User: The target is thiamine-phosphate synthase from Echinicola: MTKINSLHYITPNLDHPKDYLDAIQSYCEAGGKWVQLRMKAFPKAVILRTAFGAKEICQRYGCSLIINDHPEIAHKSGADGVHVGKKDKSAKDIRECYGDRLLIGATANTLDDILVAAPVADYIGLGPLRYTSTKKDLSPILGIDGYQKIIPKSKNIFPHLPIIAIGGIIQDDLPALKAARLDGVAISGLLQKSSTPQILIEEIKNTFAYVDHCQ

The starting minibinder is: SALERLFDLAAEVAWGGEDYSDDDIRAMIEDFKRFRAAGQPEESARWIEFDIDFFEYVLRQRQ

Folding the sequences together gives this model.
Amino acid sequence: MTKINSLHYITPNLDHPKDYLDAIQSYCEAGGKWVQLRMKAFPKAVILRTAFGAKEICQRYGCSLIINDHPEIAHKSGADGVHVGKKDKSAKDIRECYGDRLLIGATANTLDDILVAAPVADYIGLGPLRYTSTKKDLSPILGIDGYQKIIPKSKNIFPHLPIIAIGGIIQDDLPALKAARLDGVAISGLLQKSSTPQILIEEIKNTFAYVDHCQ
Amino acid sequence: SALERLFDLAAEVAWGGEDYSDDDIRAMIEDFKRFRAAGQPEESARWIEFDIDFFEYVLRQRQ
Repeated sequence: MTKINSLHYITPNLDHPKDYLDAIQSYCEAGGKWVQLRMKAFPKAVILRTAFGAKEICQRYGCSLIINDHPEIAHKSGADGVHVGKKDKSAKDIRECYGDRLLIGATANTLDDILVAAPVADYIGLGPLRYTSTKKDLSPILGIDGYQKIIPKSKNIFPHLPIIAIGGIIQDDLPALKAARLDGVAISGLLQKSSTPQILIEEIKNTFAYVDHCQ
Repeated sequence: SALERLFDLAAEVAWGGEDYSDDDIRAMIEDFKRFRAAGQPEESARWIEFDIDFFEYVLRQRQ
């Protein structure tokens, strides 16, 4: 089973743990294979209980589960990995504590962020592509131009490190993101807005799964 | 309140669950079921159901 995919679904802010579990199950039923449980508004004990339920669902559907921010919860729940931002526990410390037992994803906003994380991360979330009205984080917008500057340099140094686009991705972005050599996208609200989530999931997979032989 | 204390216990058991016996967990589930039977506002009822489902799962995993 491939644990890192071209489509990373990140749970949006929801009101109750059951809503998170329902969202994950719907994503998996629609053909999704890689999900992040992100529950910023809840205490760790609630996140832990939810993560056990999420792991059960993901295991049933063959979906990889990433826990946002909490490596201990990822470990205790049997999740496949953890994703950390620059203000969270460092990816280096997590690798030292957990070795290869956890996949580690790291948020990056610059090439320097990638250089720091790459020795210990299994994938990078690079962004933001655009500013969203719901974020108070004022990280500089990369845009397609930012990806075009950063991605070639990163891939020259770390050719096997997957880089996933984050921050305000919409369906019309997919051709430009592929052309900029992203390995995939992270989405949250885009999937919930789709009346045909299976079609959207398949389109994203096809965009980034393009032929792996050159001849 | 008694229900609030039960939710506090559920949080403790979830985090440190190996320190609690199956009988401790069963007793906690039965306490949640008594609160459910007595009737609760919709929000509390959703949380009660979530914890019942979770701890029944925990017991299944221990077998």

Reply: All structures and outcomes here are computed predictions, with no binding measurements behind them.

User: Might the binder's F50->I variant be expected to bind more poorly?

Reply: Yes, poorer binding is expected. F50, on helix 3, rests against target H16, P17, R49 and T50. With isoleucine the binder cannot be placed reliably, which suggests the flat ring helps seat it.

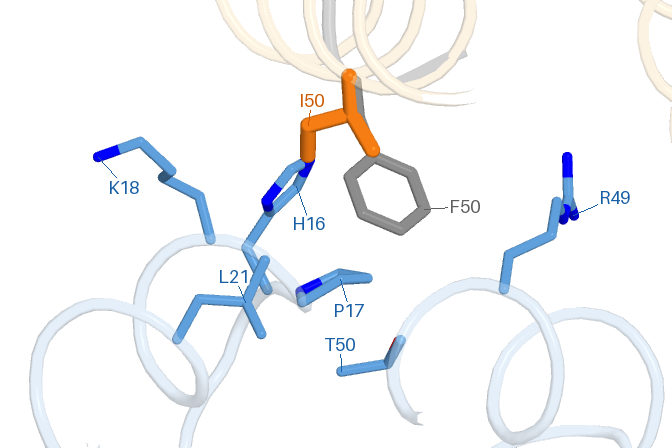
F50->I is overlaid on the earlier pose, with the old side chain gray, the new one orange and target residues including H16, P17, R49 and T50 blue. Dashes in these pictures mark polar contacts in a single prediction; a bond that most other predictions lack is treated as absent in the text.

User: Is A11->D an improvement over the starting design?

Reply: Yes, a large predicted improvement, making it the current lead. On helix 1, alanine only grazes target A45 and R49. Aspartate sits against A45 and forms a salt bridge with R49, a charge pairing that probably drives the gain. Binder F55 also comes to touch R49.

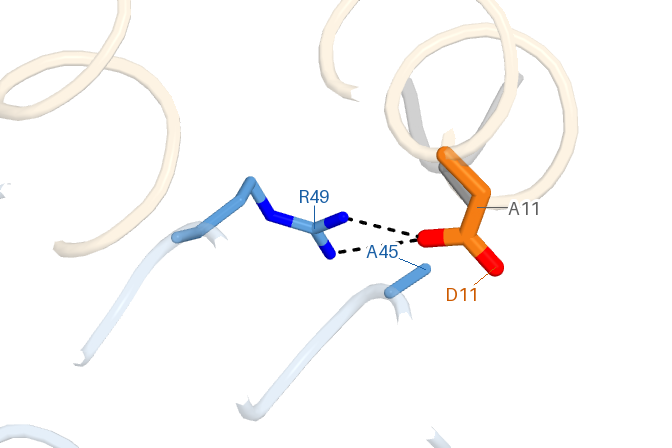
A11->D is shown with target A45 and R49.

User: Does D11->H leave affinity intact?

Reply: No, predicted affinity drops sharply. Histidine still meets target A45 but offers R49 a hydrogen bond in place of the salt bridge, apparently a poor exchange. Binder F50 also loses target T50, and binder F55 loses R49.

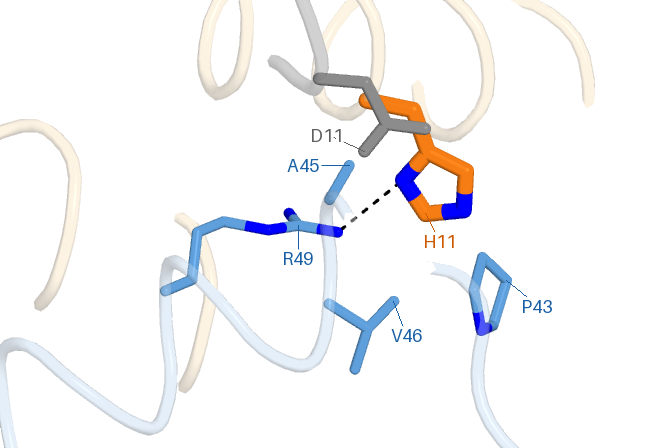
D11->H is shown with target P43, A45, V46 and R49.

User: What's the verdict on D11->Y?

Reply: Unfavourable, with much weaker binding predicted. A bulky, neutral ring replaces the carboxylate that pairs with target R49. No dependable binding arrangement emerges, so tyrosine's contacts are unknown.

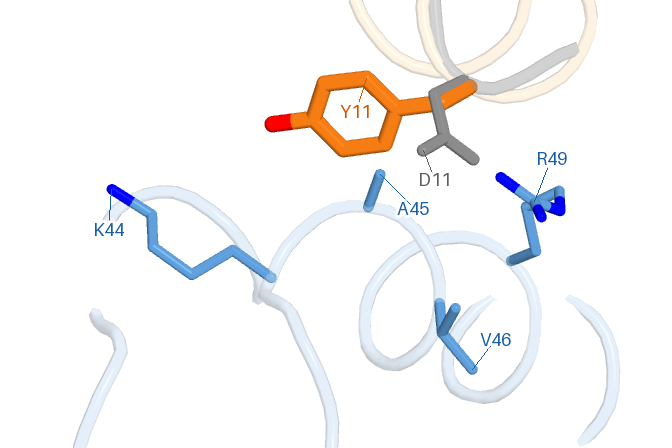
D11->Y is overlaid on the earlier pose near target A45 and R49.

User: Is A14->S harmful or helpful?

Reply: Helpful, the predictions suggest, and it joins D11 in the current lead. Alanine on helix 1 already lies against target R49. Serine keeps that contact and adds a hydrogen bond, plausibly giving the arginine another polar partner for little extra bulk.

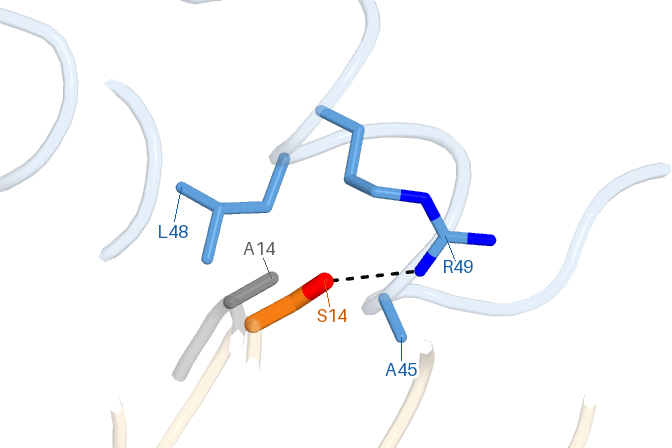
A14->S is shown with target A45, L48 and R49.

User: Evaluate G17->I against the current lead.

Reply: It probably outperforms the lead in predicted binding, and is carried forward. Neither residue at this helix 1 position touches the target consistently, so the effect looks indirect, perhaps through a less flexible backbone. Binder W15 gains a backbone hydrogen bond with target K76, while target K18 gains contact with binder F50 and a salt bridge with binder D53. Binder R46 loses a backbone hydrogen bond with target H16, and binder F55 leaves target R49.

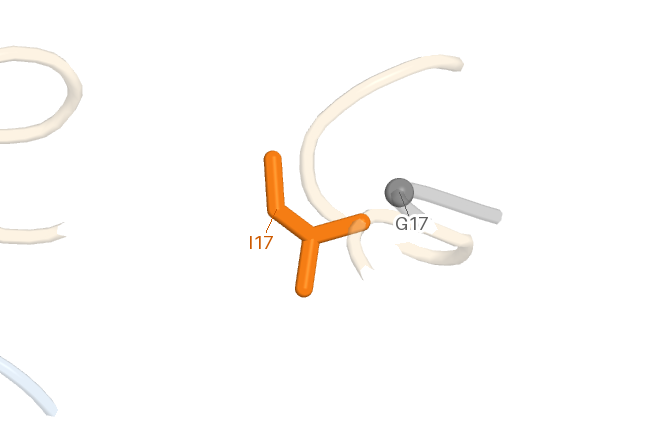
G17->I is shown with no target residue close enough to draw.

User: Might D11->P be expected to bind more poorly?

Reply: Yes, far poorer binding is expected, and the binder's placement becomes uncertain. Proline cannot reproduce the salt bridge with target R49 and may also distort helix 1.

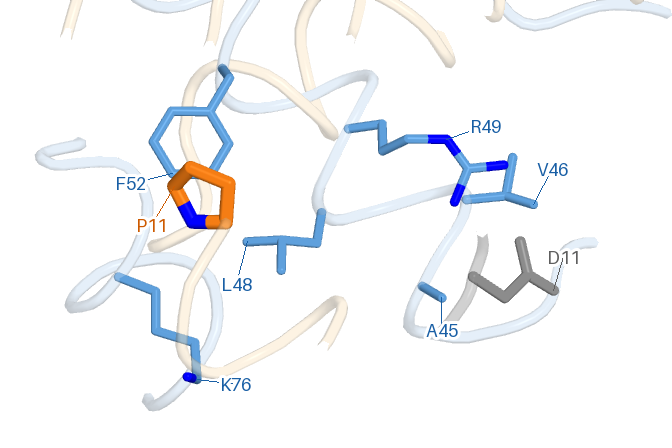
D11->P is overlaid on the earlier pose near target A45, L48 and R49.

User: Is Y57->A an improvement over the current lead?

Reply: No, it's a predicted step backward. Tyrosine on helix 3 covers target F52 and E56, whereas alanine only brushes E56. A methyl group seems too small for this patch.

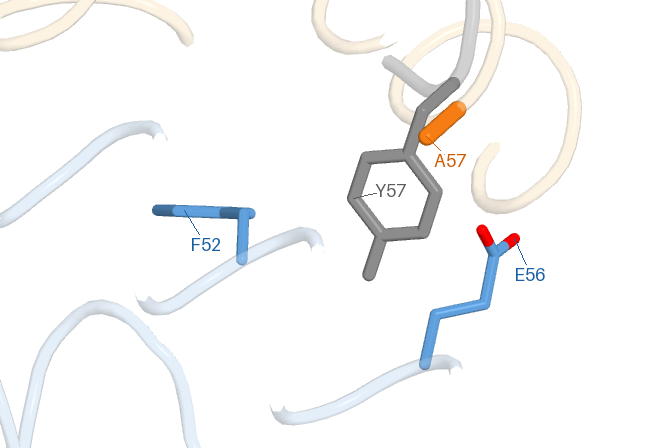
Y57->A is shown with target F52 and E56.

User: Does F50->I, made in the current lead, leave affinity intact?

Reply: No, predicted affinity falls steeply. Phenylalanine touches target H16, P17, K18, R49 and T50. The variant docks differently, with isoleucine against target F52, G53 and E56, so the smaller, branched side chain seems unable to anchor the original arrangement.

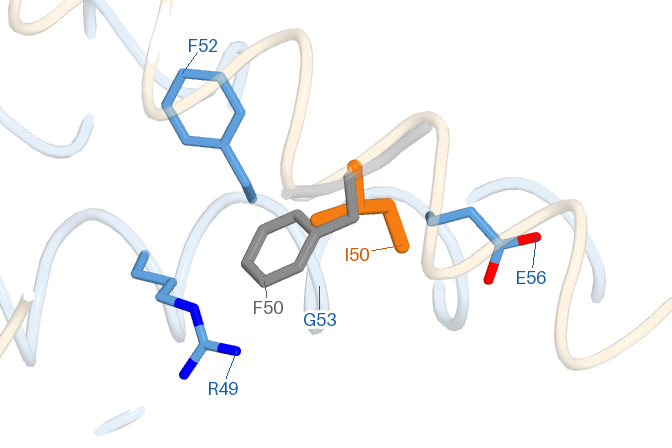
F50->I is shown near target F52, G53 and E56, with the old binder overlaid on the new pose.

User: What's the verdict on D53->N?

Reply: Strongly unfavourable for predicted binding. Aspartate on helix 3 forms a salt bridge with target K18, while the similarly sized but neutral asparagine only skims target F52 in a repositioned binder. The negative charge may help orient the helix.

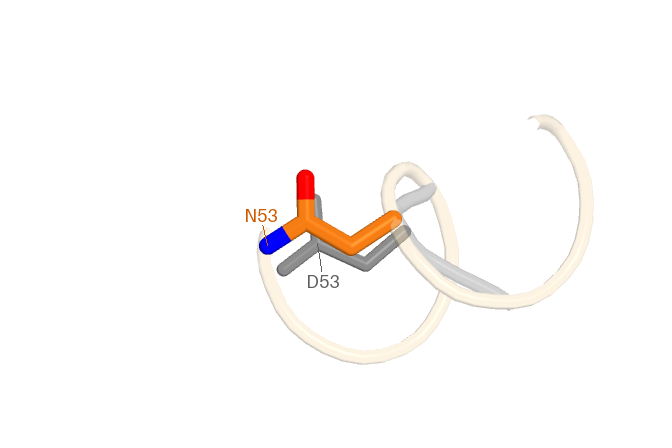
D53->N is shown with the old binder overlaid on the new pose and no target residue close enough to draw.

User: Is Y57->L harmful or helpful?

Reply: Helpful, according to the predictions, and it enters the current lead. Leucine keeps tyrosine's contacts with target F52 and E56, although binder R60 loses a salt bridge with E56. Given the alanine result, hydrophobic bulk seems to matter more than a ring, but the contacts don't explain leucine's advantage.

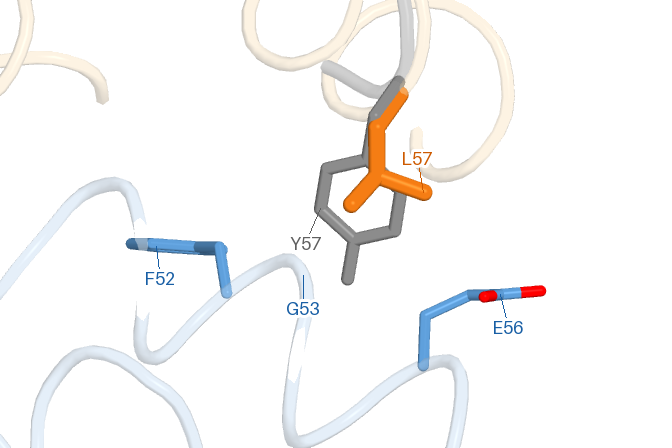
Y57->L is shown with target F52, G53 and E56.

User: Evaluate how D51->E affects the binder.

Reply: It probably matches the current lead in predicted binding, so D51 stays. Both acids form a salt bridge from helix 3 to target R49. The longer glutamate also lies against that arginine, with no evident benefit.

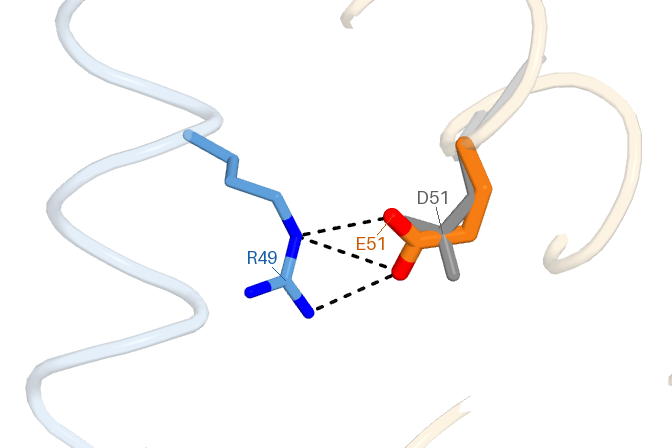
D51->E is shown with target R49.

User: Might D11->Y be expected to weaken binding in the current lead?

Reply: Yes, much weaker binding is expected here too. This time tyrosine can be placed, touching target A45 but lacking the salt bridge with R49. Binder F50 also loses target K18. Every replacement for D11 tried removes the negative charge, the likeliest shared cause.

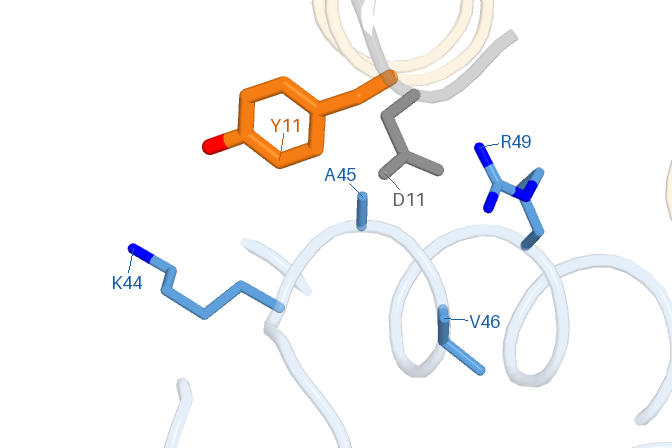
D11->Y is shown with target K44, A45, V46 and R49.

User: Is the F50->Y design an improvement?

Reply: No, it's a large step backward in the predictions. Tyrosine keeps target P17, K18 and T50, adds H16, and hydrogen bonds to T50's side chain and backbone. However, it loses target R49, and binder D53 loses its salt bridge with K18. Accommodating the hydroxyl may pull the ring out of place.

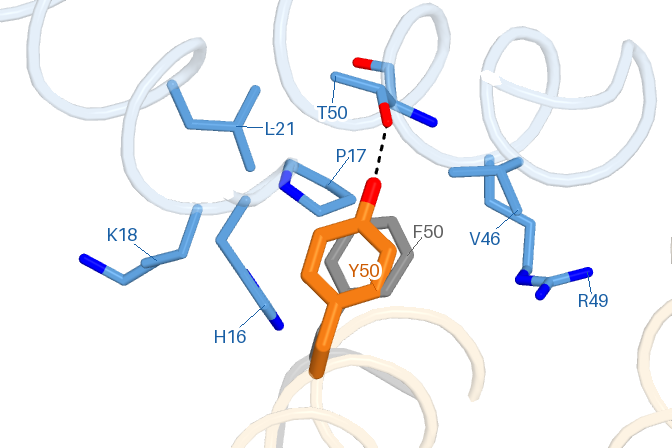
F50->Y is shown with target H16, P17, K18, R49 and T50.

User: Does R46->Y leave affinity intact?

Reply: No, computed affinity drops. Arginine on helix 3 touches target H16 and pairs with D19. Tyrosine touches target H16 and P17 and hydrogen bonds to K18's backbone, which seemingly fails to repay the lost salt bridge. Binder W47 also loses H16, and binder F50 trades target K18 and T50 for V46.

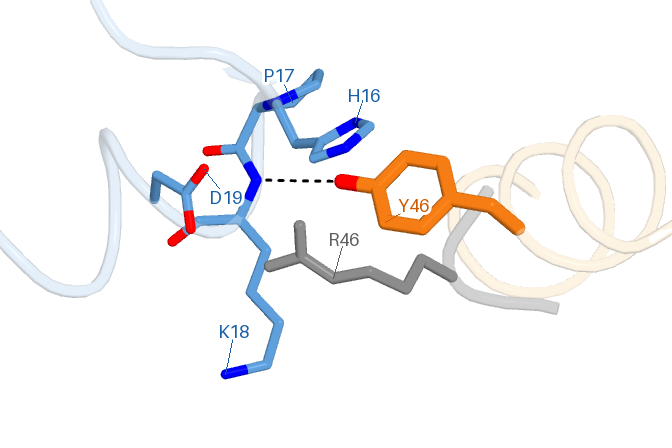
R46->Y is shown with target H16, P17, K18 and D19.

User: What's the verdict on F50->Q?

Reply: Unfavourable, with far weaker binding predicted. The binder shifts, and glutamine meets target E56 instead of phenylalanine's partners P17, K18, R49 and T50. A flexible, polar side chain appears a poor substitute for the nonpolar ring.

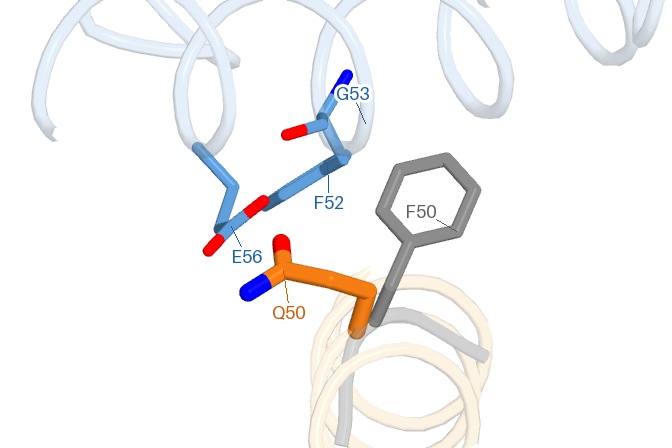
F50->Q is shown near target F52, G53 and E56, with the old binder overlaid on the new pose.

User: Is W47->Y harmful or helpful?

Reply: Neither, apparently: predicted binding is similar, and W47 stays on helix 3. The smaller ring keeps target H16 and P17 but gives up F42 and V46, while binder F50 and D53 both lose target K18. The contacts don't explain this tolerance, which also cautions against blaming the D53->N result solely on its lost salt bridge.

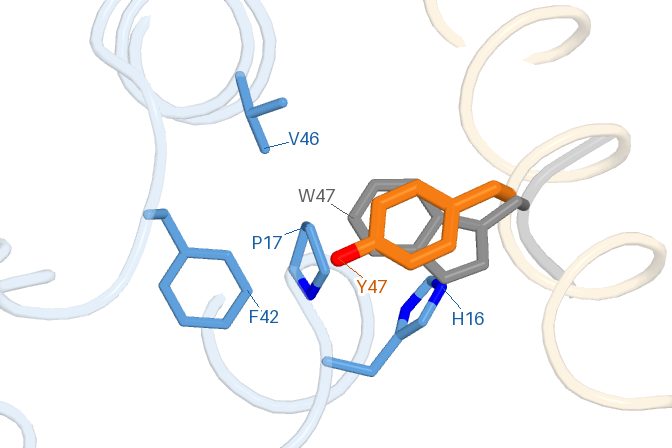
W47->Y is shown with target H16, P17, F42 and V46.

User: Evaluate F54->L against the current lead.

Reply: It is predicted to underperform by a wide margin. Phenylalanine on helix 3 spans target R49 and F52, while leucine reaches only R49. In the binder, L57 also loses target F52, S14 its hydrogen bond to target R49, and D53 its salt bridge with target K18. New contacts from binder S14 to target L48, and binder D51 and F55 to R49, apparently don't compensate. The ring may hold its neighbours in position.

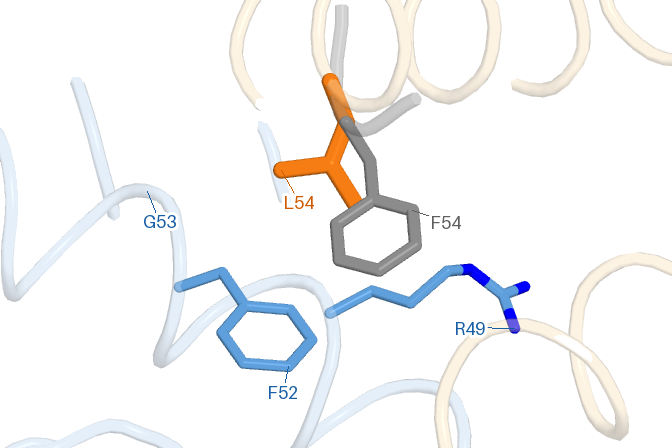
F54->L is shown with target R49, F52 and G53.

User: Which design ranks best overall?

Reply: The one carrying A11->D, A14->S, G17->I and Y57->L, which has a confidently modelled interface and is predicted to bind far better than the start: SALERLFDLADEVSWGIEDYSDDDIRAMIEDFKRFRAAGQPEESARWIEFDIDFFELVLRQRQ

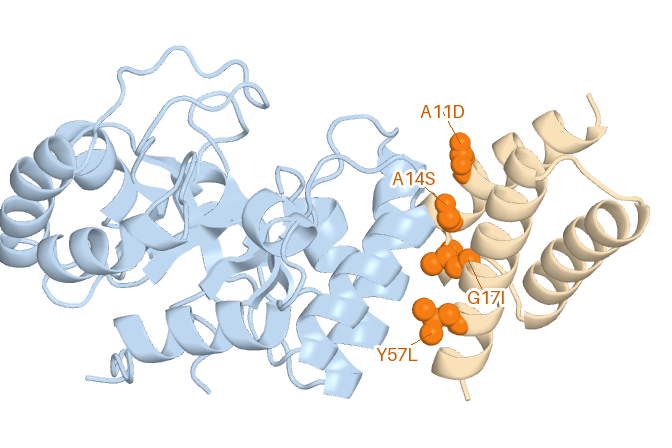
The final complex shows the target in pale blue and the binder in pale orange, with side chains that differ from the start as orange spheres.

User: What does this target want from a binder?

Reply: The predictions favour surrounding target R49 with binder side chains: aspartate at 11, serine at 14, either acid at 51, and phenylalanines at 50 and 54. They also favour binder R46 opposite target D19, binder D53 near target K18, and leucine at 57 against target F52 and E56.

Binder position 47 accepts tryptophan or tyrosine, and isoleucine at 17 seems to help indirectly. Binder W15 lies across a patch including target L48, I73 and K76, and binder E18 pairs with K76, though neither is varied here.

The predictions argue against removing the charges at binder positions 11, 46 and 53, shrinking 54 to leucine or 57 to alanine, and replacing F50, even with a tyrosine that adds hydrogen bonds.